The surface this nanobody covers is a patch of helices and neighbouring loops on a sunflower (Helianthus annuus) reverse transcriptase zinc-binding domain-containing protein. Nothing here is measured: the structures are predicted, and each verdict on binding is computed from the modelled interface.

Target sequence: MCLLCGEYEETSEHLFVGCHFAQTVWLVIEQWCKIPSMFAFSLRDILDHHNMIHGCKKKKKVFNAIAQVVLWSIWRMRNEVLYGRGSPNISKVIEEAKNMAYHWIKNRSRSLHWTWEEWCTFSMAM

Starting nanobody: DVQLVESGGGLVQPGGSLRLSCAASESISSDEYEAWYRQGPGEQRELVAVIDFGDTTAYADSVKGRFTISRDNAKNMVYLLMSNLRPEDTAVYYCNRDVRLPWGQGTQVTVSS

Structure prediction before any mutation:
């Protein structure tokens, strides 16, 4: 049984995509990134979504990094619930994902000088 | 135990409008997202619209420009205004106002000629 929604069997497809917890996380992230809503019917669709983004290679790489961090943040939330360290919390997953993606991308690209404010509004130059 | 009650559904012709309401049995103090979902026959629940604690909204592409989610904290209500309805919008609609709350019974929306 899924620990985030309590309604369906936990599979990778349900936990990361089909669960209403995950659906809300992805819709909010997509709006923040200023990209079209995903028609994600599978985990593969999420992982390949960056190939459907119209824009420069940098925007595609940034979204790919964000998507990876979102998946990991959902997994961490599920584990926190499993081990009795919290209850399902969509806002926490989203804030964690934004924070982790910011640090990960900045550490991998020394030429990027995006401020936290620019990142939070997704207004940085790409 | 907080219970959610959806209302406002019905039978409507294509192009018509409906306003769905989501009541809670008690006040909800939540930093979580509130949302509307829908479920067609034999399908899984599909996210339709979400509103955050700062009244920022997001919509599935299939309903953008036609549906509006809103909140009235004084009345402890969340709404979904549906305009220009299509047969594809036929479903049972459910609200969720905190991920930890159980689903209500939903409200049926049927769009048919």
């Amino acid at each position: 049984m899924c620990l985030l929604c309590g309604e369906y069997e936990e599979t990778s497809e349900h936990l990361f995509v089909g669960c209403h917890f995950a659906q809300t996380v992805w819709l909010v992230i997509e709006q923040w990134c200023k990209i079209p809503s995903m028609f994600a019917f599978s985990l593969r669709d999420i992982l390949d979504h960056h190939n459907m983004i119209h824009g420069c290679k940098k925007k595609k790489k940034v979204f790919n990094a964000i998507a990876q961090v979102v998946l990991w943040s959902i997994w961490r939330m599920r584990n926190e619930v499993l081990y009795g360290r919290g209850s399902p919390n969509i806002s926490k997953v989203i804030e964690e994902a934004k924070n982790m993606a910011y640090h990960w991308i900045k550490n991998r690209s020394r030429s990027l000088h995006w401020t936290w404010e620019e990142w939070c509004t997704f207004s940085m130059a790409m | 135990d907080v219970q959610l009650v959806e209302s406002g559904g019905g039978l409507v012709q294509p192009g018509g409008s409906l306003r769905l309401s989501c009541a809670a049995s008690e006040s909800i103090s939540s930093d979580e997202y509130e949302a509307w979902y829908r479920q067609g026959p034999g399908e899984q629940r599909e996210l339709v619209a979400v509103i955050d604690f700062g009244d920022t909204t997001a919509y599935a592409d299939s309903v953008k420009g036609r549906f509006t989610i809103s909140r009235d904290n004084a009345k402890n209500m969340v709404y979904l205004l549906m305009s220009n309805l299509r047969p594809e919008d036929t479903a049972v609609y459910y609200c969720n106002r905190d991920v930890r709350l159980p689903w209500g019974q939903g409200t049926q929306v049927t769009v048919s000629s």

Residues are numbered sequentially along each chain, without an antibody numbering scheme. The covered patch includes the target's helical residues His20, Gln23, Thr24, Leu27, Val28, Gln31, Ile90, Ser91 and Ile94, with Glu7, Pro88 and Asn89 in loops. Every substitution is in the binder, and each variant is built on and compared with the reference, the best design so far.

## Variant 1

What happens with tyrosine in place of Glu32, glutamine in place of Ala58 and tryptophan in place of Tyr59?

Computed binding goes down sharply, and the binder cannot be placed reliably. In the reference, Glu32 in CDR1 hydrogen-bonds to the backbone of target Ile90 and Ser91, while Ala58 in CDR2 rests against target Leu27 and Gln31. All three replacements are larger, so crowding is plausible, but none can be singled out.

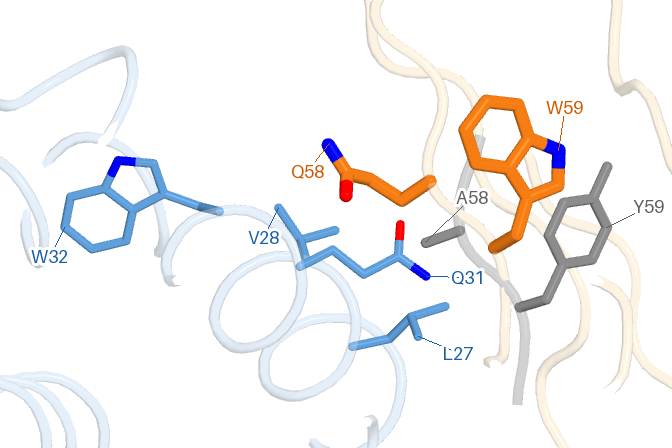
Glutamine at 58 and tryptophan at 59 near target Leu27, Val28, Gln31 and Trp32, with old side chains gray, new ones orange and target residues blue. Only one of the repeated predictions is pictured each time, with dashes for its possible hydrogen bonds; the discussion ignores those that don't recur across predictions.

## Variant 2

How does aspartate in place of Gly54 fare?

The modelled interaction gets weaker, and the binder's position becomes uncertain. Gly54 has no lasting contact with the target, so contacts do not explain this. CDR2 may need glycine's backbone freedom here.

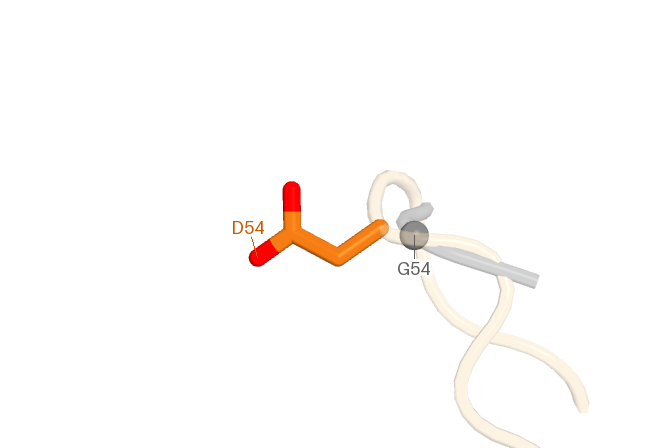
Aspartate in place of Gly54, with no target residue close enough to draw.

## Variant 3

What follows from asparagine in place of Glu32, glutamine in place of Tyr33 and valine in place of Tyr59?

This is a much poorer predicted binder, with no dependable placement. Tyr33 in CDR1 lies against target Thr24, Val28, Ile90, Ser91 and Ile94, a largely nonpolar patch. Glutamine probably covers it less well than a ring, though the other substitutions may also contribute.

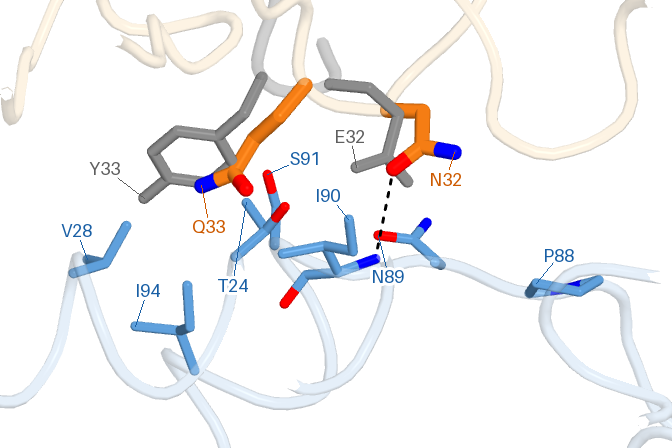
Glutamine at 33 and asparagine at 32 beside target Val28, Ile90, Ser91 and Ile94.

## Variant 4

What about leucine in place of Tyr33, isoleucine in place of Thr56 and phenylalanine in place of Ala58?

Computed binding goes down, and the model finds no convincing arrangement. Leucine is nonpolar but lacks the broad face of Tyr33, and phenylalanine may be too bulky beside target Leu27 and Gln31. Thr56 has no regular contact to lose. The three effects cannot be separated.

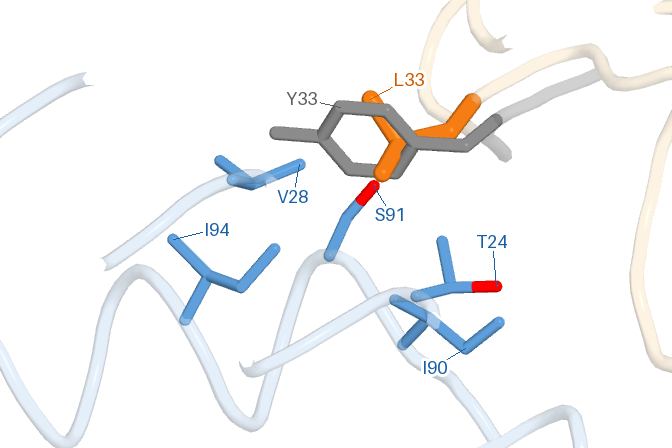
Leucine in place of Tyr33, with target Thr24, Val28, Ile90 and Ile94.

## Variant 5

What comes of tyrosine in place of Glu32, histidine in place of Val50 and threonine in place of Ala58?

The modelled interaction gets much weaker, leaving the docking unresolved. Val50 in CDR2 sits against target Thr24 and Leu27, where a larger, polar ring may fit badly. The contacts of Glu32 and Ala58 are also at stake, so the cause is unclear.

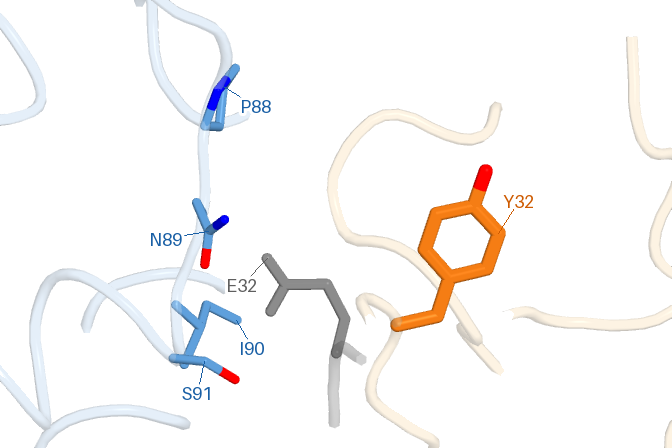
Tyrosine in place of Glu32, overlaid on the earlier pose near target Asn89, Ile90 and Ser91.

## Variant 6

How does the binder respond to leucine in place of Glu32, leucine in place of Ala58 and tyrosine in place of Asn96?

It is a far poorer predicted binder, without a trustworthy pose. Leucine cannot form the side-chain hydrogen bonds available to Glu32. The other substitutions add bulk at Ala58 and at CDR3's Asn96, which only grazes target His20. Any of these could be responsible.

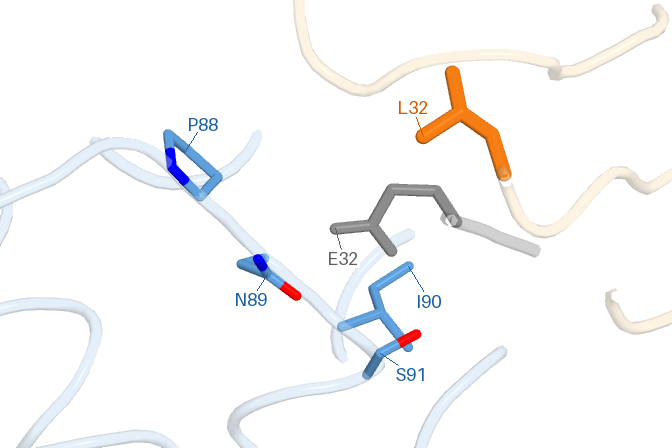
Leucine in place of Glu32, overlaid on the earlier pose beside target Asn89, Ile90 and Ser91.

## Variant 7

What is the effect of aspartate in place of Tyr33, leucine in place of Phe53 and serine in place of Tyr59?

Computed binding goes down steeply, and no reliable complex emerges. Phe53 and Tyr59 have little or no target contact. That makes aspartate the likeliest cause, though unproven, since it would put a charge against target Val28, Ile90 and Ile94.

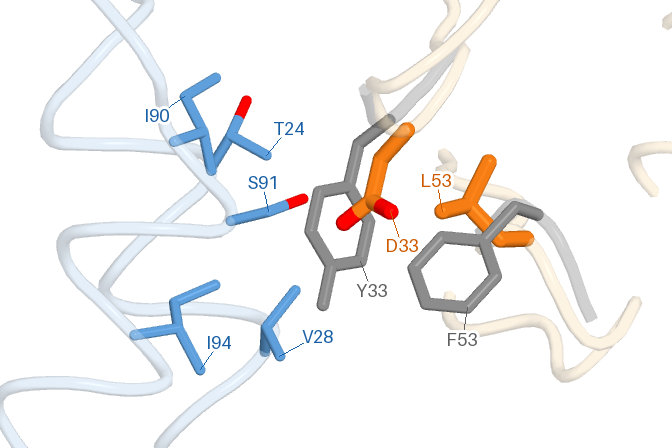
Aspartate at 33 and leucine at 53, overlaid on the earlier pose with target Val28, Ile90 and Ile94.

## Variant 8

What does asparagine in place of Thr56 do?

Computed binding stays about level. Neither side chain at this CDR2 position keeps hold of the target, which probably explains the tolerance. The reference is unchanged.

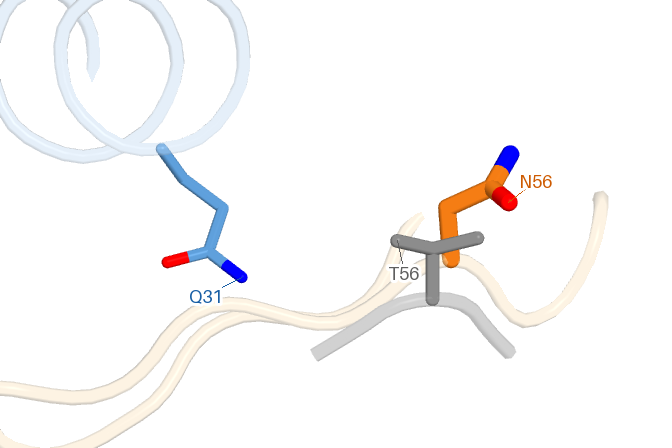
Asparagine in place of Thr56, near target Gln31.

## Variant 9

And leucine in place of Thr56?

The modelled interaction is about as strong as before, so the reference stays. Leucine finds no steady partner, and the loss of a hydrogen bond from binder Glu32 to the backbone of target Ser91 has no evident cost. Position 56 appears to accept polar and nonpolar residues.

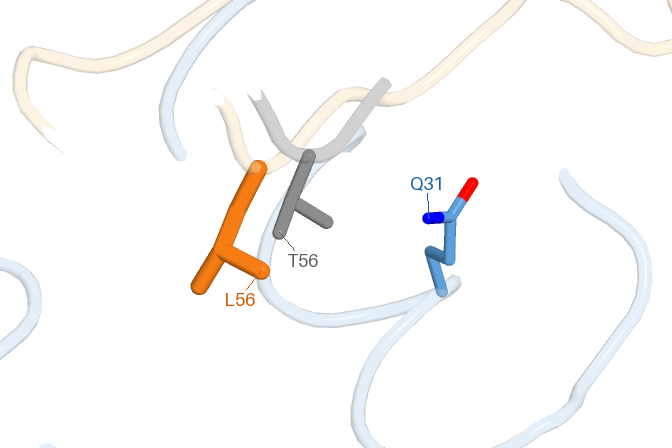
Leucine in place of Thr56, near target Gln31.

## Variant 10

What happens with glycine in place of Phe53?

This is a better predicted binder and becomes the reference. Neither residue engages the target consistently, so direct contacts do not account for the gain. Removing the ring may let CDR2 settle more comfortably.

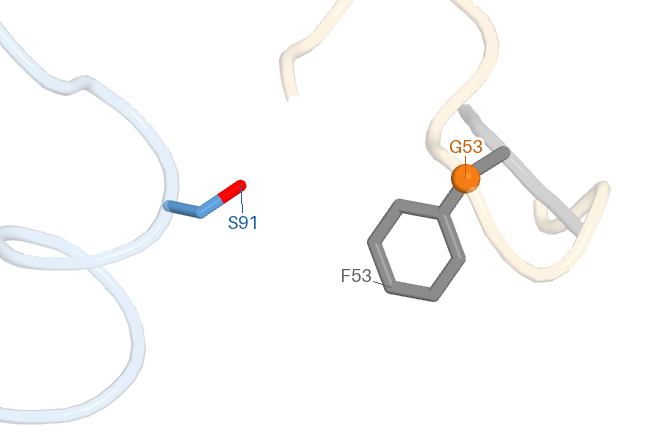
Glycine in place of Phe53, with target Ser91.

## Variant 11

What follows from aspartate in place of Glu32, glutamine in place of Thr57 and tyrosine in place of Arg100?

Computed binding goes up sharply, and all three are carried forward. In the Gly53 design, Glu32 only hydrogen-bonds to target Ser91. The shorter Asp32 keeps that bond, nestles against target Asn89 and Ile90, and bonds to the backbone of Ile90 and Ser91. Gln57 makes a backbone hydrogen bond to target Gln31, which Thr57 lacks in that design.

In CDR3, Tyr100 retains arginine's contact with target Pro88 and also reaches target Cys5 and the backbone of Leu3. Binder Ala58 and Tyr59 gain contacts, while binder Tyr37 loses its bond to target Thr24. The gain cannot be assigned to one substitution.

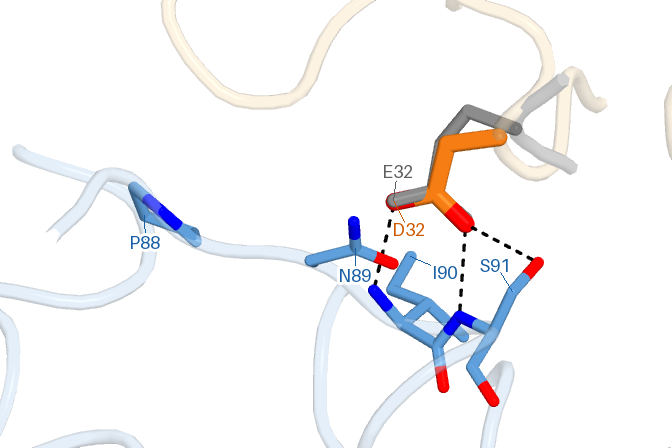
Aspartate in place of Glu32, beside target Pro88, Asn89, Ile90 and Ser91.

## Variant 12

What about tryptophan in place of Tyr33, alanine in place of Val99 and methionine in place of Tyr100?

The modelled interaction gets much weaker, and the binder sits differently. Trp33 keeps target Thr24 and Ile90 but loses Val28, Ser91 and Ile94, so a bigger ring covers less here. Ala99 gives up valine's packing, and Met100 trades tyrosine's partners for target Ile90. Binder Asp32 also loses contacts, and new ones from framework Tyr37 and Gln44 evidently do not compensate. No single cause is isolated.

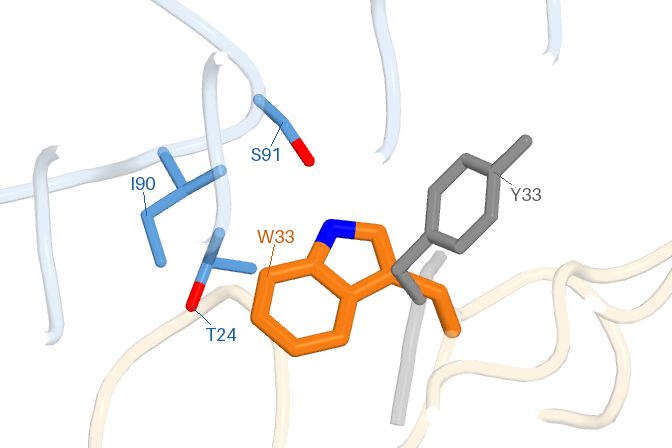
Tryptophan in place of Tyr33 near target Thr24, Ile90 and Ser91, with the old binder overlaid on the new pose.

## Variant 13

How does phenylalanine in place of Tyr59 fare?

Computed binding holds roughly steady, and tyrosine stays. Both residues hydrogen-bond to target Gln31 through their backbone, which does not need the hydroxyl.

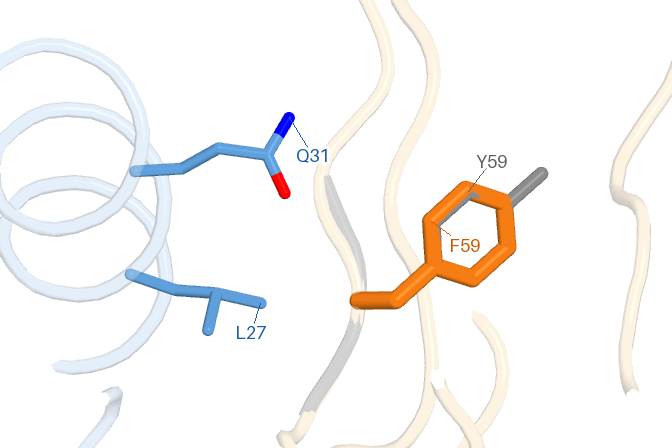
Phenylalanine in place of Tyr59, with target Leu27 and Gln31.

## Variant 14

What comes of glycine in place of Val99?

The modelled interaction gets stronger, making this the reference. Val99 presses against target His20, Pro88 and Ile90, which glycine merely brushes. The binder repositions: framework Tyr37 bonds to target Thr24, Gln44 meets target Tyr8, and the backbone of Leu47 bonds to target Gln23, while binder Asp32 lets go of target Asn89 and Ile90.

Glycine may let the framework seat better. Variant 12 shares some of these changes, but its other substitutions prevent a clean comparison with alanine.

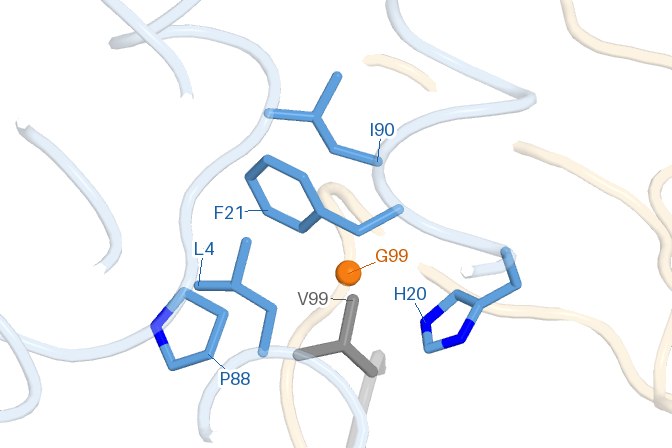
Glycine in place of Val99, among target Leu4, His20, Phe21, Pro88 and Ile90.

## Variant 15

What does proline in place of Leu101 do?

Computed binding goes down steeply, and the binder's placement becomes doubtful. Leu101 only skims target Leu4 and Cys5, so lost contact explains little. Proline restricts the backbone and lacks an amide hydrogen, which may distort CDR3.

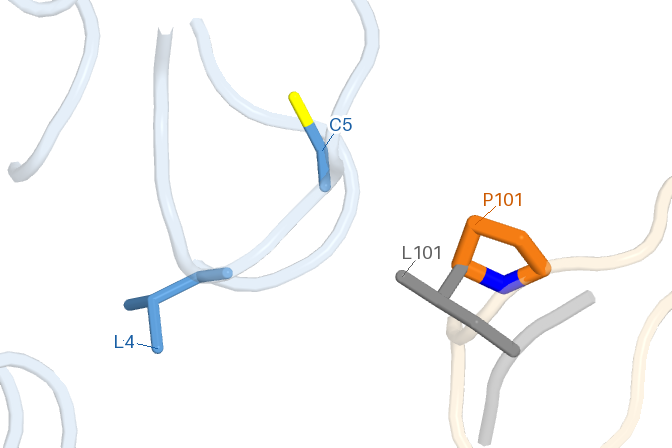
Proline in place of Leu101, near target Leu4 and Cys5.

## Variant 16

What happens with asparagine in place of Thr56, asparagine in place of Asp98 and proline in place of Leu101?

The result is a much poorer predicted binder. Asp98 in CDR3 makes a backbone-to-backbone hydrogen bond with target Ile90 and bonds to target Ser91, whereas Asn98 only grazes target Phe21 and Ile90. Pro101 meets target Gly6, Asn56 stays clear, and binder Val50 loses target Thr24 and Val28. Proline alone causes a large drop, so the cost of replacing Asp98 is unknown.

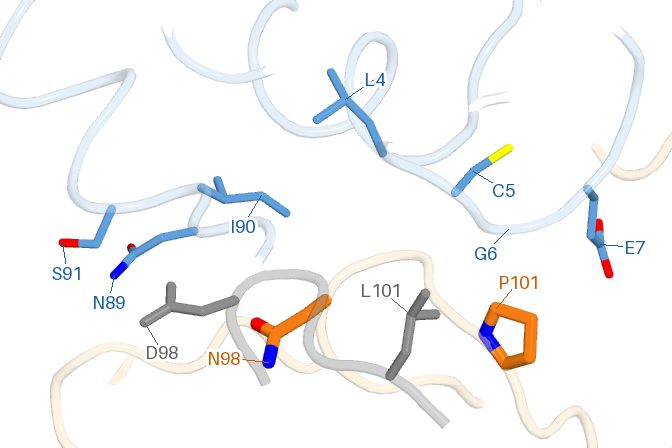
Asparagine at 98 and proline at 101, with target Leu4, Gly6, Ile90 and Ser91.

## Variant 17

What is the effect of phenylalanine in place of Tyr59 now that the reference carries Gly99?

Computed binding is essentially unchanged, and tyrosine is kept. Either ring makes only glancing contact with target Leu27, so the hydroxyl again seems dispensable.

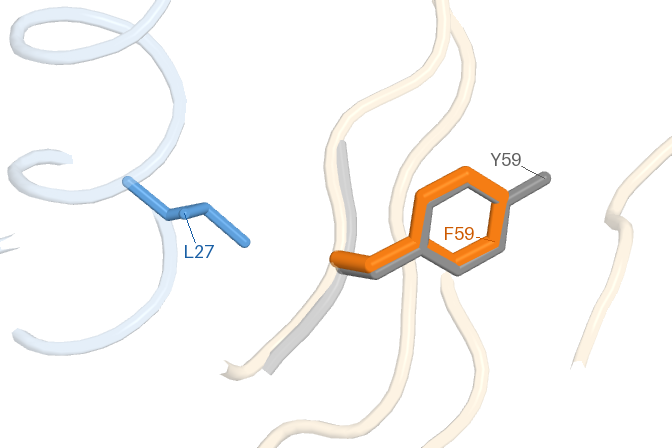
Phenylalanine in place of Tyr59, beside target Leu27.

## The resulting design

The best design overall is variant 14, carrying Asp32, Gly53, Gln57, Gly99 and Tyr100. It is a far better predicted binder than the start, with a confidently modelled interface.

Final nanobody: DVQLVESGGGLVQPGGSLRLSCAASESISSDDYEAWYRQGPGEQRELVAVIDGGDTQAYADSVKGRFTISRDNAKNMVYLLMSNLRPEDTAVYYCNRDGYLPWGQGTQVTVSS

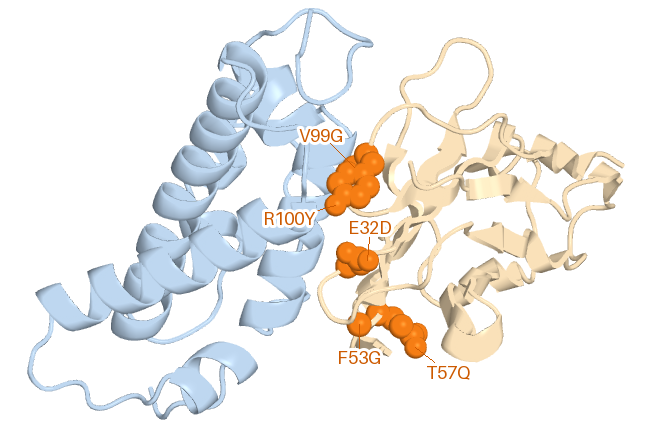
The final complex, with the target pale blue, the binder pale orange and side chains that differ from the start as orange spheres.

## What this target wants

The predictions favor tyrosine at binder position 33, against target Val28, Ile90, Ser91 and Ile94, and compact nonpolar residues at 50 and 58, against target Thr24, Leu27, Val28 and Gln31. Every variant altering these positions has lower computed binding, though always with other substitutions present.

In CDR3, the model favors Asp98 hydrogen-bonding to target Ile90 and Ser91, glycine at 99, and Tyr100 against target Pro88 and Asn89. Glycine is also preferred at 53. Asp32 and Gln57 arrive with the large gain but are not among the final model's main contacts.

The framework carries much of the interface, although no variant tests it. Binder Arg45 forms a salt bridge with target Glu7, Tyr37 and Trp103 combine hydrogen bonds with ring contacts to target His20, Gln44 meets target Tyr8, and Leu47 lies against target Gln23, Thr24 and Leu27.

Position 56 tolerates asparagine or leucine, and 59 accepts phenylalanine. The predictions argue most directly against proline at 101 and aspartate at 54, and more tentatively against replacing Tyr33, enlarging Val50 or Ala58, or losing the acid at 32 or 98.